The target is a DinB-like domain-containing protein from Fictibacillus.

Target sequence: MEEGLSLYQDILLKQLAAFRHNTLSVVEGVTEEMADIVPEGFNNNIRWQLGHIYLDQYDWLYHKINEDSPVPKHYRELFGYGTRPSDWKLSPPTLDELKNRLADQVDHIKEHFGRRLDEELESPAELGMNTFAEILPRTFYHEGMHTGHIIALKKAMNAEQHASL

Starting minibinder: SMSEEQIRLRARRAALLERREEIQELIAKVAARGADPDDLETFELQQMLRAVNYDLGQVEQRLAELAQ

Predicted complex (target, then binder):
């Protein structure tokens, strides 16, 4: 039996890559200007959503181990829970930077955690999750929720353009 | 004297209580800005609050069992 990977672990890593590809597909054709629009009824924009997905993915994987997260330290102030583009005091990253970091994040997770999925955390995470393999599906749920929100942002922007006429 | 499990559970309870306070402060901040209960921002914070309260309940129950 090969150590380090099981069929279950292989499926989780494939899902990670596929779901991230879907997120990046949703923002194909989004311009820098579009990324900054906060439509009526929303509190944030596409740029914020991409940064939040990136930040939260690493926060989930790193918050219960004694290892340094790759997240740039200013990303929490920009994209953490309770933040909004209207509050920003720092220049946010470009779309290209965010897309590159989101793509590279998959490679980092595979390289750093791919053979550690059944490793126990130093303390339990939410709802008693105790391994990286138990955390990853929670992050899939979170990413899917925010990808759906990006779709809603795009629809709202189109509606505002028509209404402004 | 307390067992190792009791020491770990008390530490986890303290961390969860601090986490709950952080979440409650975020909810209050969002509410002060006129948050709609249907906003994703509100939904996520309430989901986080429910999870931390569930985890606190599990810890309190286990501590009560160990005290018997």
């Amino acid at each position: 039996m090969e150590e380090g990977l099981s069929l279950y672990q292989d499926i989780l890593l494939k899902q990670l890559a596929a779901f991230r590809h879907n997120t990046l597909s949703v923002v194909e054709g989004v311009t820098e200007e579009m990324a900054d629009i906060v439509p009526e009824g929303f509190n944030n924009n596409i740029r914020w959503q991409l940064g939040h997905i990136y930040l939260d993915q690493y926060d989930w994987l790193y918050h219960k181990i004694n290892e340094d997260s790759p997240v740039p330290k200013h990303y929490r102030e920009l994209f953490g829970y309770g933040t909004r583009p209207s509050d920003w005091k720092l220049s946010p990253p470009t779309l290209d930077e965010l897309k590159n970091r989101l793509a590279d994040q998959v490679d980092h997770i595979k390289e750093h955690f791919g053979r550690r999925l059944d490793e126990e955390l130093e303390s339990p995470a939410e709802l008693g999750m105790n391994t990286f393999a138990e955390i990853l599906p929670r992050t899939f749920y979170h990413e899917g929720m925010h990808t759906g929100h990006i779709i809603a942002l795009k629809k709202a922007m189109n509606a505002e353009q028509h209404a402004s006429l | 004297s307390m067992s190792e499990e009791q020491i770990r559970l008390r530490a986890r309870r303290a961390a969860l209580l601090e986490r709950r306070e952080e979440i409650q402060e975020l909810i209050a901040k969002v509410a002060a800005r006129g948050a709609d209960p249907d906003d994703l921002e509100t939904f996520e914070l309430q989901q986080m609050l429910r999870a931390v309260n569930y985890d606190l309940g599990q810890v309190e129950q286990r501590l009560a069992e160990l005290a018997q």

Every structure and outcome here was computed by prediction, not measured in an assay.

## Variant 1: E41T

E41, on the binder's second helix, hydrogen-bonded to target N43 and formed a salt bridge with target R84. With E41T installed, the design was predicted to be an inferior binder. Threonine only grazed target N44 and G82, probably being too short to engage these loops.

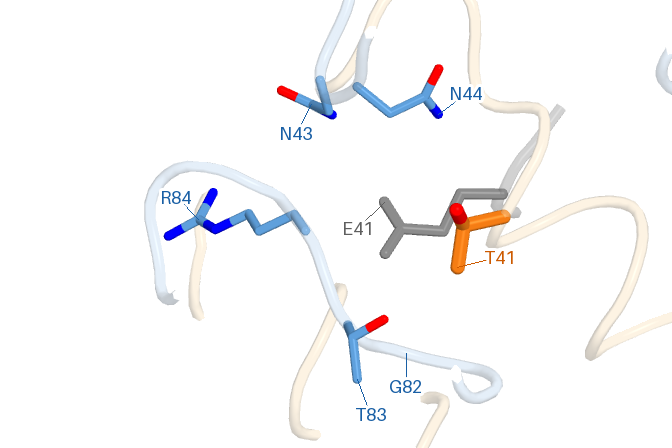
E41T near target N43 and R84, with the old side chain gray, the new orange and target residues blue. Dashes in these pictures mark polar contacts in a single prediction; the discussion ignores those that don't recur across predictions.

## Variant 2: L45A+Q47N

On helix 2, L45 lay against target Y81, while Q47 skimmed target R138, Y141 and M145. Computationally, this variant bound very unfavorably compared with the parent. Alanine kept no lasting contact, and asparagine only brushed Y141. Uncovering the Y81 ring seems the likelier cost, though the edits were not separated.

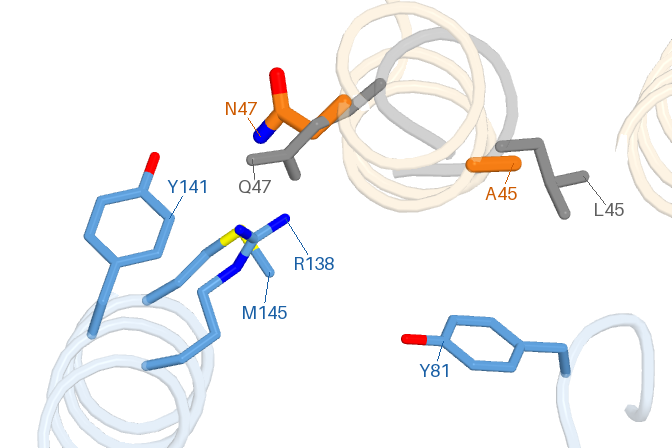
L45A and Q47N with target Y81, R138, Y141 and M145.

## Variant 3: E44K+L45V+Y54E

Binder E44 hydrogen-bonded to target H142 and H146 and rested against Y81 and M145. Binder L45 and Y54 covered target Y81 and L127, respectively. These edits greatly impaired predicted binding. Lysine still hydrogen-bonded to the histidines and valine still met Y81, but E54 left L127, and binder E41 lost its salt bridge. Charge reversal beside the histidines and lost hydrophobic cover could both have contributed.

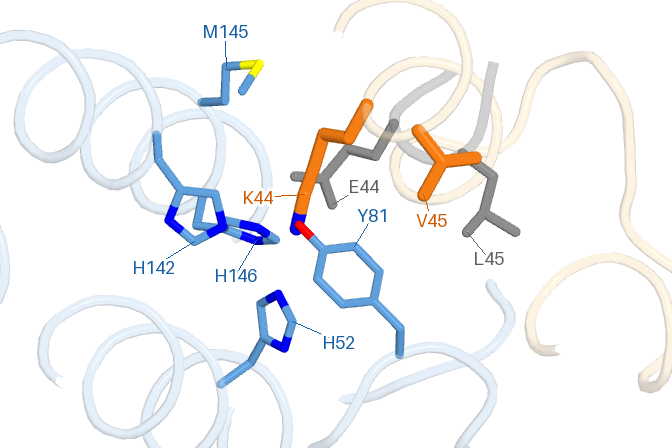
E44K and L45V with target H52, Y81, H142 and H146.

## Variant 4: V30A+E41D+Q47H

V30, on helix 1, grazed target R84, the salt-bridge partner of binder E41; Q47 was peripheral. With these edits, the model gave a far inferior binder. Aspartate held target N43 but not R84, alanine lost contact, and histidine stayed marginal. Binder R33 also lost its bond to target G82. Shortening position 41 may again have hurt.

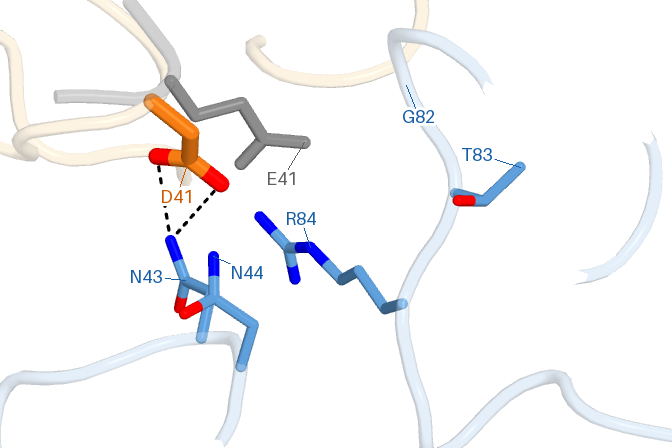
E41D with target N43, G82 and R84.

## Variant 5: R33D+E44Y

R33, on helix 1, bonded to the backbone of target G82, paired with D87 and lay against the like-charged R84. Binder E44 engaged the target histidines. In the prediction, this variant compared very poorly with the parent. Aspartate put a negative charge near D87, tyrosine reached target W60 without bonding to the histidines, and the binder shifted. Repulsion and excess bulk are both plausible causes.

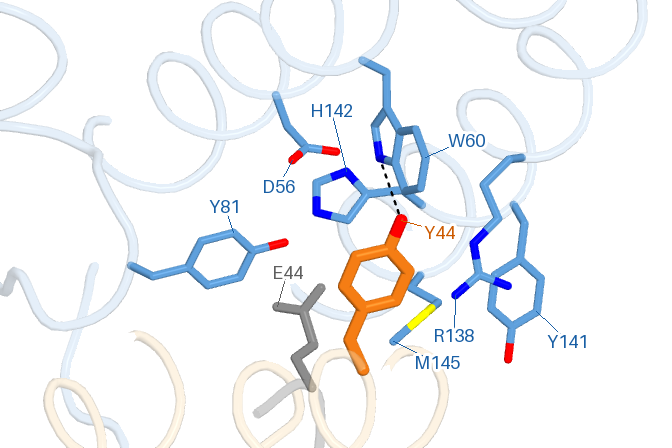
E44Y with target W60, Y81, R138 and H142.

## Variant 6: A51P+D55S

Further along helix 2, A51 sat against target E126 and L127, and D55 bonded to the L127 backbone. The pair weakened predicted binding. Serine preserved that bond, while proline kept L127 but lost E126. Proline cannot donate a backbone hydrogen bond, so it may have strained the helix.

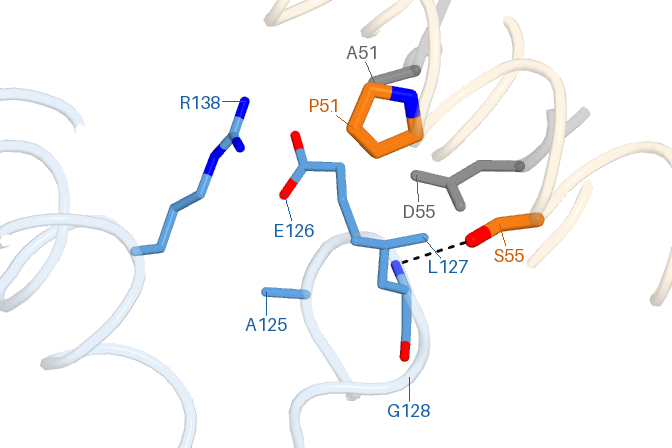
A51P and D55S with target E126 and L127.

## Variant 7: R12W+D55S

R12, on helix 1, lay against target P124 and bonded to its backbone, near target K64; binder D55 held the L127 backbone. With R12W+D55S, the binder was predicted to be weaker. Tryptophan spread over P124, L127 and G128, and serine kept its bond. The extra packing may not have made up for arginine's hydrogen bond.

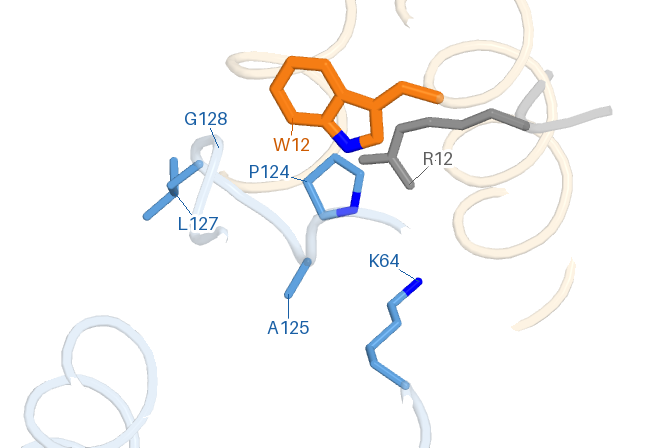
R12W with target K64, P124, L127 and G128.

## Variant 8: K29L+E41Q

K29, on helix 1, bonded to the backbone of target G82, and binder E41 engaged target N43 and R84. Computationally, this variant bound favorably compared with the parent, and replaced it. Leucine rested on G82. Glutamine packed against target W48 and bonded to the G82 and T83 backbone, while binder E44 gained a bond to target Y81. An amide can donate hydrogen bonds where a carboxylate cannot, which probably suited this loop, although neither edit was tested alone.

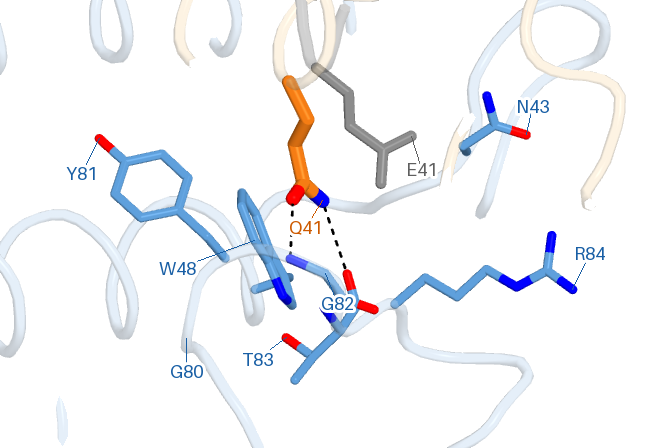
E41Q with target W48, G82, T83 and R84.

## Variant 9: R12T+Q41W

Binder R12 held target P124, and the new Q41 bridged target W48 and the G82–T83 backbone. These edits sharply reduced predicted binding. Threonine lost contact. Tryptophan packed widely but made none of glutamine's hydrogen bonds, and binder L26 and L29 came off target Y81 and G82, suggesting that the ring crowded the loop.

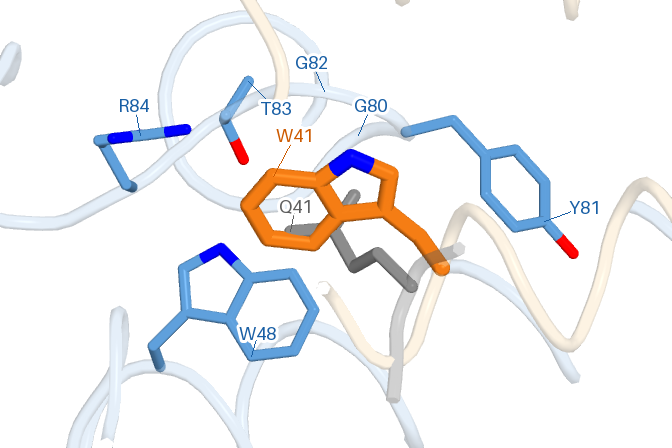
Q41W with target W48 and the G80–R84 loop.

## Variant 10: E44D

Binder E44 now hydrogen-bonded to target Y81, H142 and H146. With E44D installed, the design was predicted to be a far poorer binder. Aspartate kept Y81 and paired with target R138, but lost both histidines. Since the charge was unchanged, reach probably mattered: the side chain was one methylene shorter.

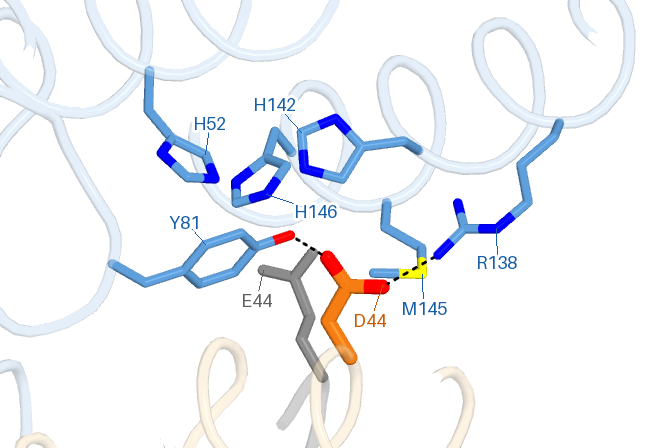
E44D with target Y81, R138, H142 and H146.

## Variant 11: M48V+D55S

M48, on helix 2, lay against target Y81, and binder D55 bonded to the L127 backbone. Modelled binding compared very unfavorably with the parent's. Serine bonded to the backbone of both L127 and G128, but valine scarcely reached Y81, making the shorter side chain at 48 the likelier problem.

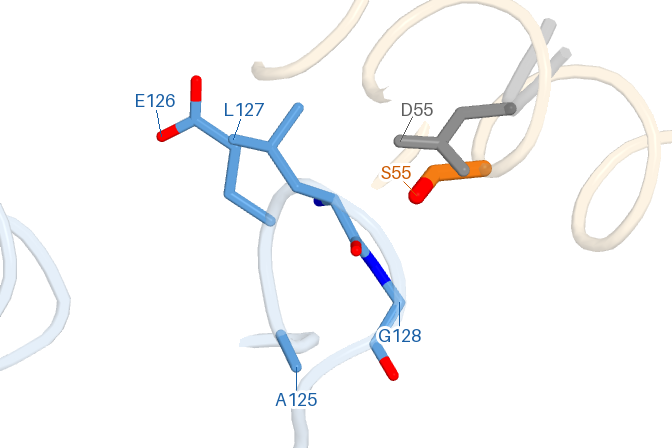
D55S with target A125 through G128.

## Variant 12: Q47V+M48V

Binder Q47 brushed target Y141 and M145, and its neighbor M48 covered target Y81. The pair severely impaired predicted binding. Both valines made only glancing contacts, Y81 lost this cover, and binder R33 lost its salt bridge to target D87. Position 48 again seemed to need length, and adjacent beta-branched residues also suit a helix poorly.

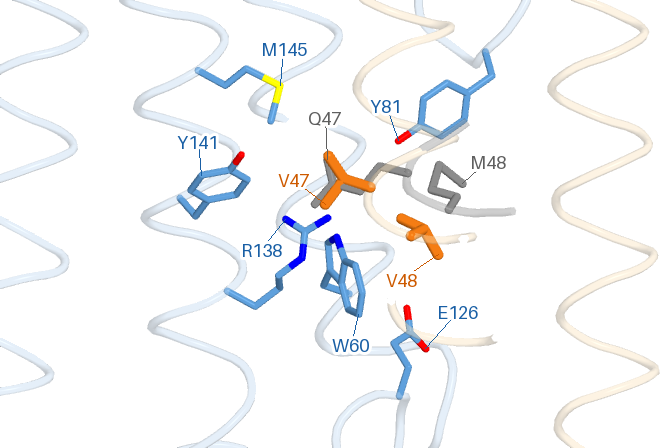
Q47V and M48V with target Y81, R138 and Y141.

## Variant 13: Q41H+E44N+A51E

On helix 2, Q41 held the target's G82–T83 backbone, E44 its histidines, and A51 its E126 and L127. With all three edits, the prediction was for a far inferior binder. The model could not place it reliably, so no contacts can explain the result.

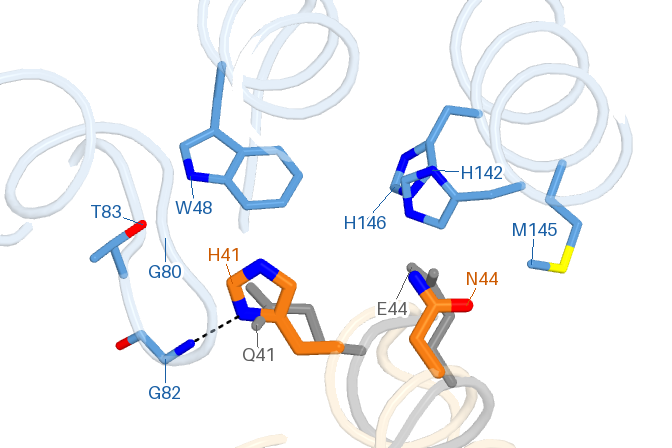
Q41H and E44N with target W48, G82, H142 and H146.

## Variant 14: R12A+D39F

Binder R12 held target P124, and D39, in the loop between the helices, hydrogen-bonded to target N43. Computationally, this variant bound less well than the parent. Neither new side chain kept a stable contact. Binder D36 and D38 picked up N43, but apparently did not compensate.

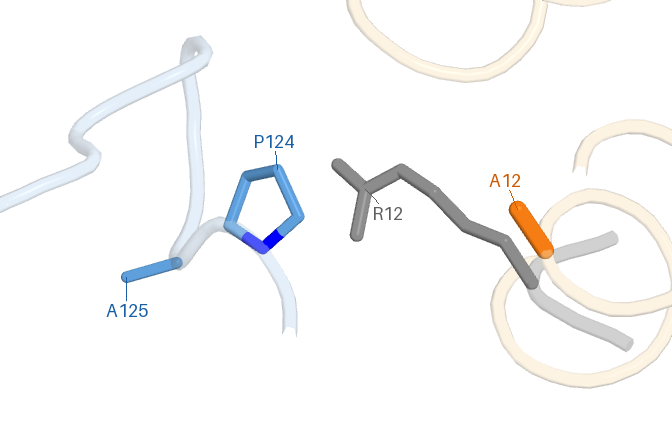
R12A with target P124 and A125.

## Variant 15: R12E+D55S

Binder R12 and D55 bonded to the target backbone at P124 and L127, respectively. These edits greatly weakened predicted binding. Serine kept its bond, but glutamate only grazed target G128. A carboxylate cannot donate to a backbone carbonyl, which may explain part of the loss.

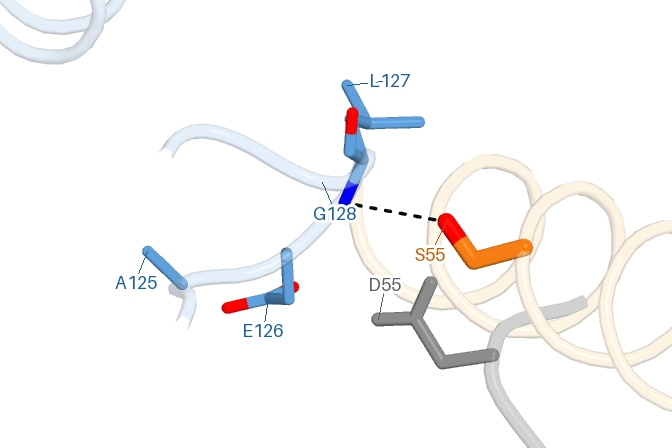
D55S beside target E126, L127 and G128.

## Variant 16: R12Y

Binder R12 both packed against and hydrogen-bonded to target P124. With R12Y alone, the design was predicted to be an inferior binder. Tyrosine kept the packing but not the bond, suggesting that a ring was no substitute for arginine's long, polar side chain.

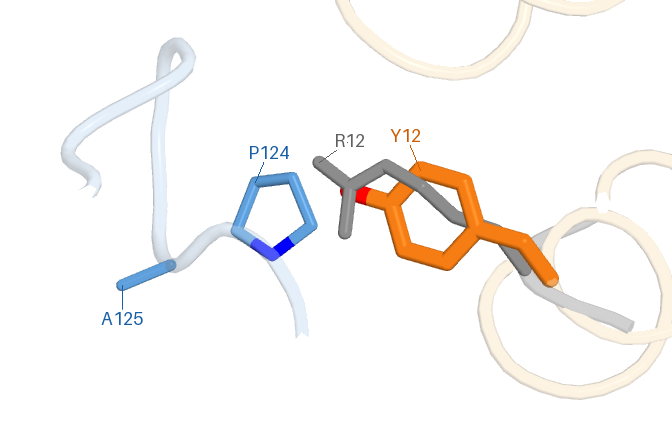
R12Y with target P124 and A125.

## Variant 17: R33W

Binder R33 bonded to target G82 and paired with D87, but lay against the like-charged R84. In the model, R33W bound favorably compared with the parent, and was carried forward. Tryptophan packed across target N43, G82, T83 and R84, and binder Q41 gained contact with target Y81. Broad packing and relief of repulsion probably outweighed the lost polar bonds.

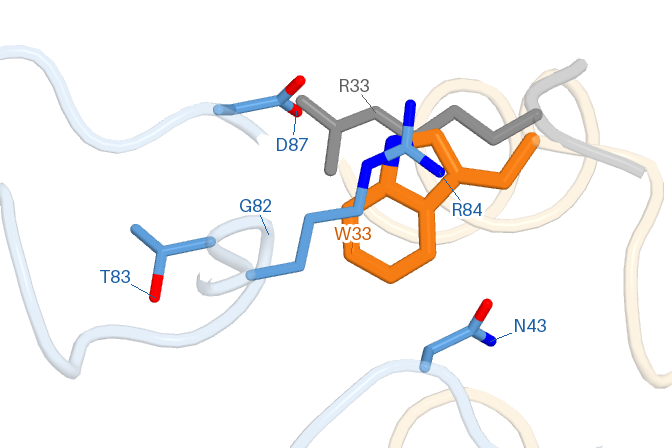
R33W with target N43, G82, T83, R84 and D87.

## Variant 18: L29K+L40I+M48K

Binder L29 rested on target G82, M48 on target Y81, and L40, early in helix 2, on target M145, H146 and H149. Together the edits improved predicted binding, and this became the parent. The restored K29 bonded to the G82 backbone again, and isoleucine kept leucine's partners. K48 still covered Y81, presumably with its long aliphatic stem, despite the like-charged target R138 nearby. The gain cannot be assigned to any one edit.

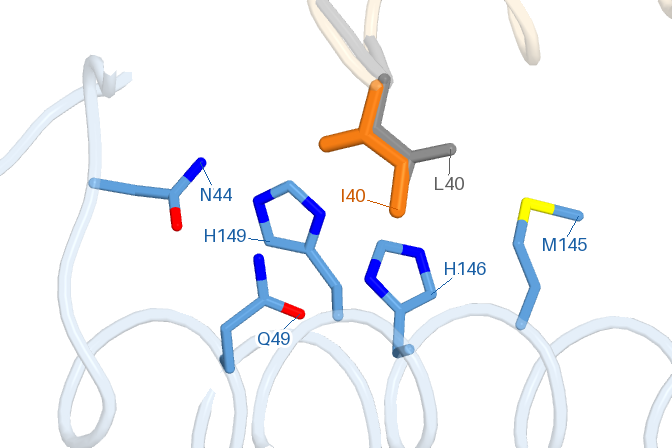
L40I with target M145, H146 and H149.

## Variant 19: F43N+D55G

On helix 2, F43 lay against target M145, and D55 bonded to the L127 backbone. With F43N+D55G, the binder was predicted to be weaker. Both positions lost contact, and binder A51 and Y54 came off target E126 and L127. Lost hydrophobic cover and a helix loosened by glycine could both have contributed.

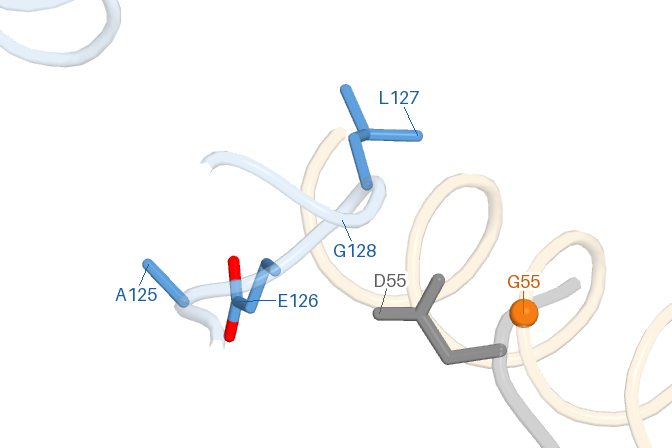
D55G with target E126, L127 and G128.

## What the predictions favor

The best design was variant 18, carrying R33W+L40I+E41Q+M48K. It was predicted to bind far better than the start, with a confidently modelled interface.

Final sequence: SMSEEQIRLRARRAALLERREEIQELIAKVAAWGADPDDIQTFELQQKLRAVNYDLGQVEQRLAELAQ

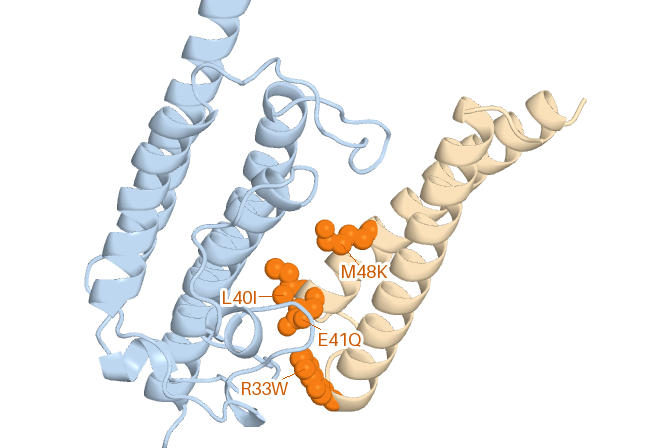
The final complex, target pale blue and binder pale orange, with side chains that differ from the start as orange spheres.

The predictions favor a full-length glutamate at binder position 44, reaching target Y81, H142 and H146. They favor enclosing Y81 with leucines at 26 and 45 and a long side chain at 48. Along the target's G82–R84 loop, they favor tryptophan at 33, glutamine at 41 and, less certainly, lysine at 29.

Hydrophobic residues at binder positions 40 and 43 covered target M145, and D39 held target N43. At the target's P124–L127 loop, the preferred set was arginine at 12, alanine at 51, tyrosine at 54 and aspartate at 55, though only position 12 was tested alone.

The predictions argue against shortening 41 or 44 and against replacing R12. On the weaker evidence of combined edits, they also disfavor small residues at 45 or 48, bulky rings at 41 or 44, an acid at 33, and proline or glycine in helix 2.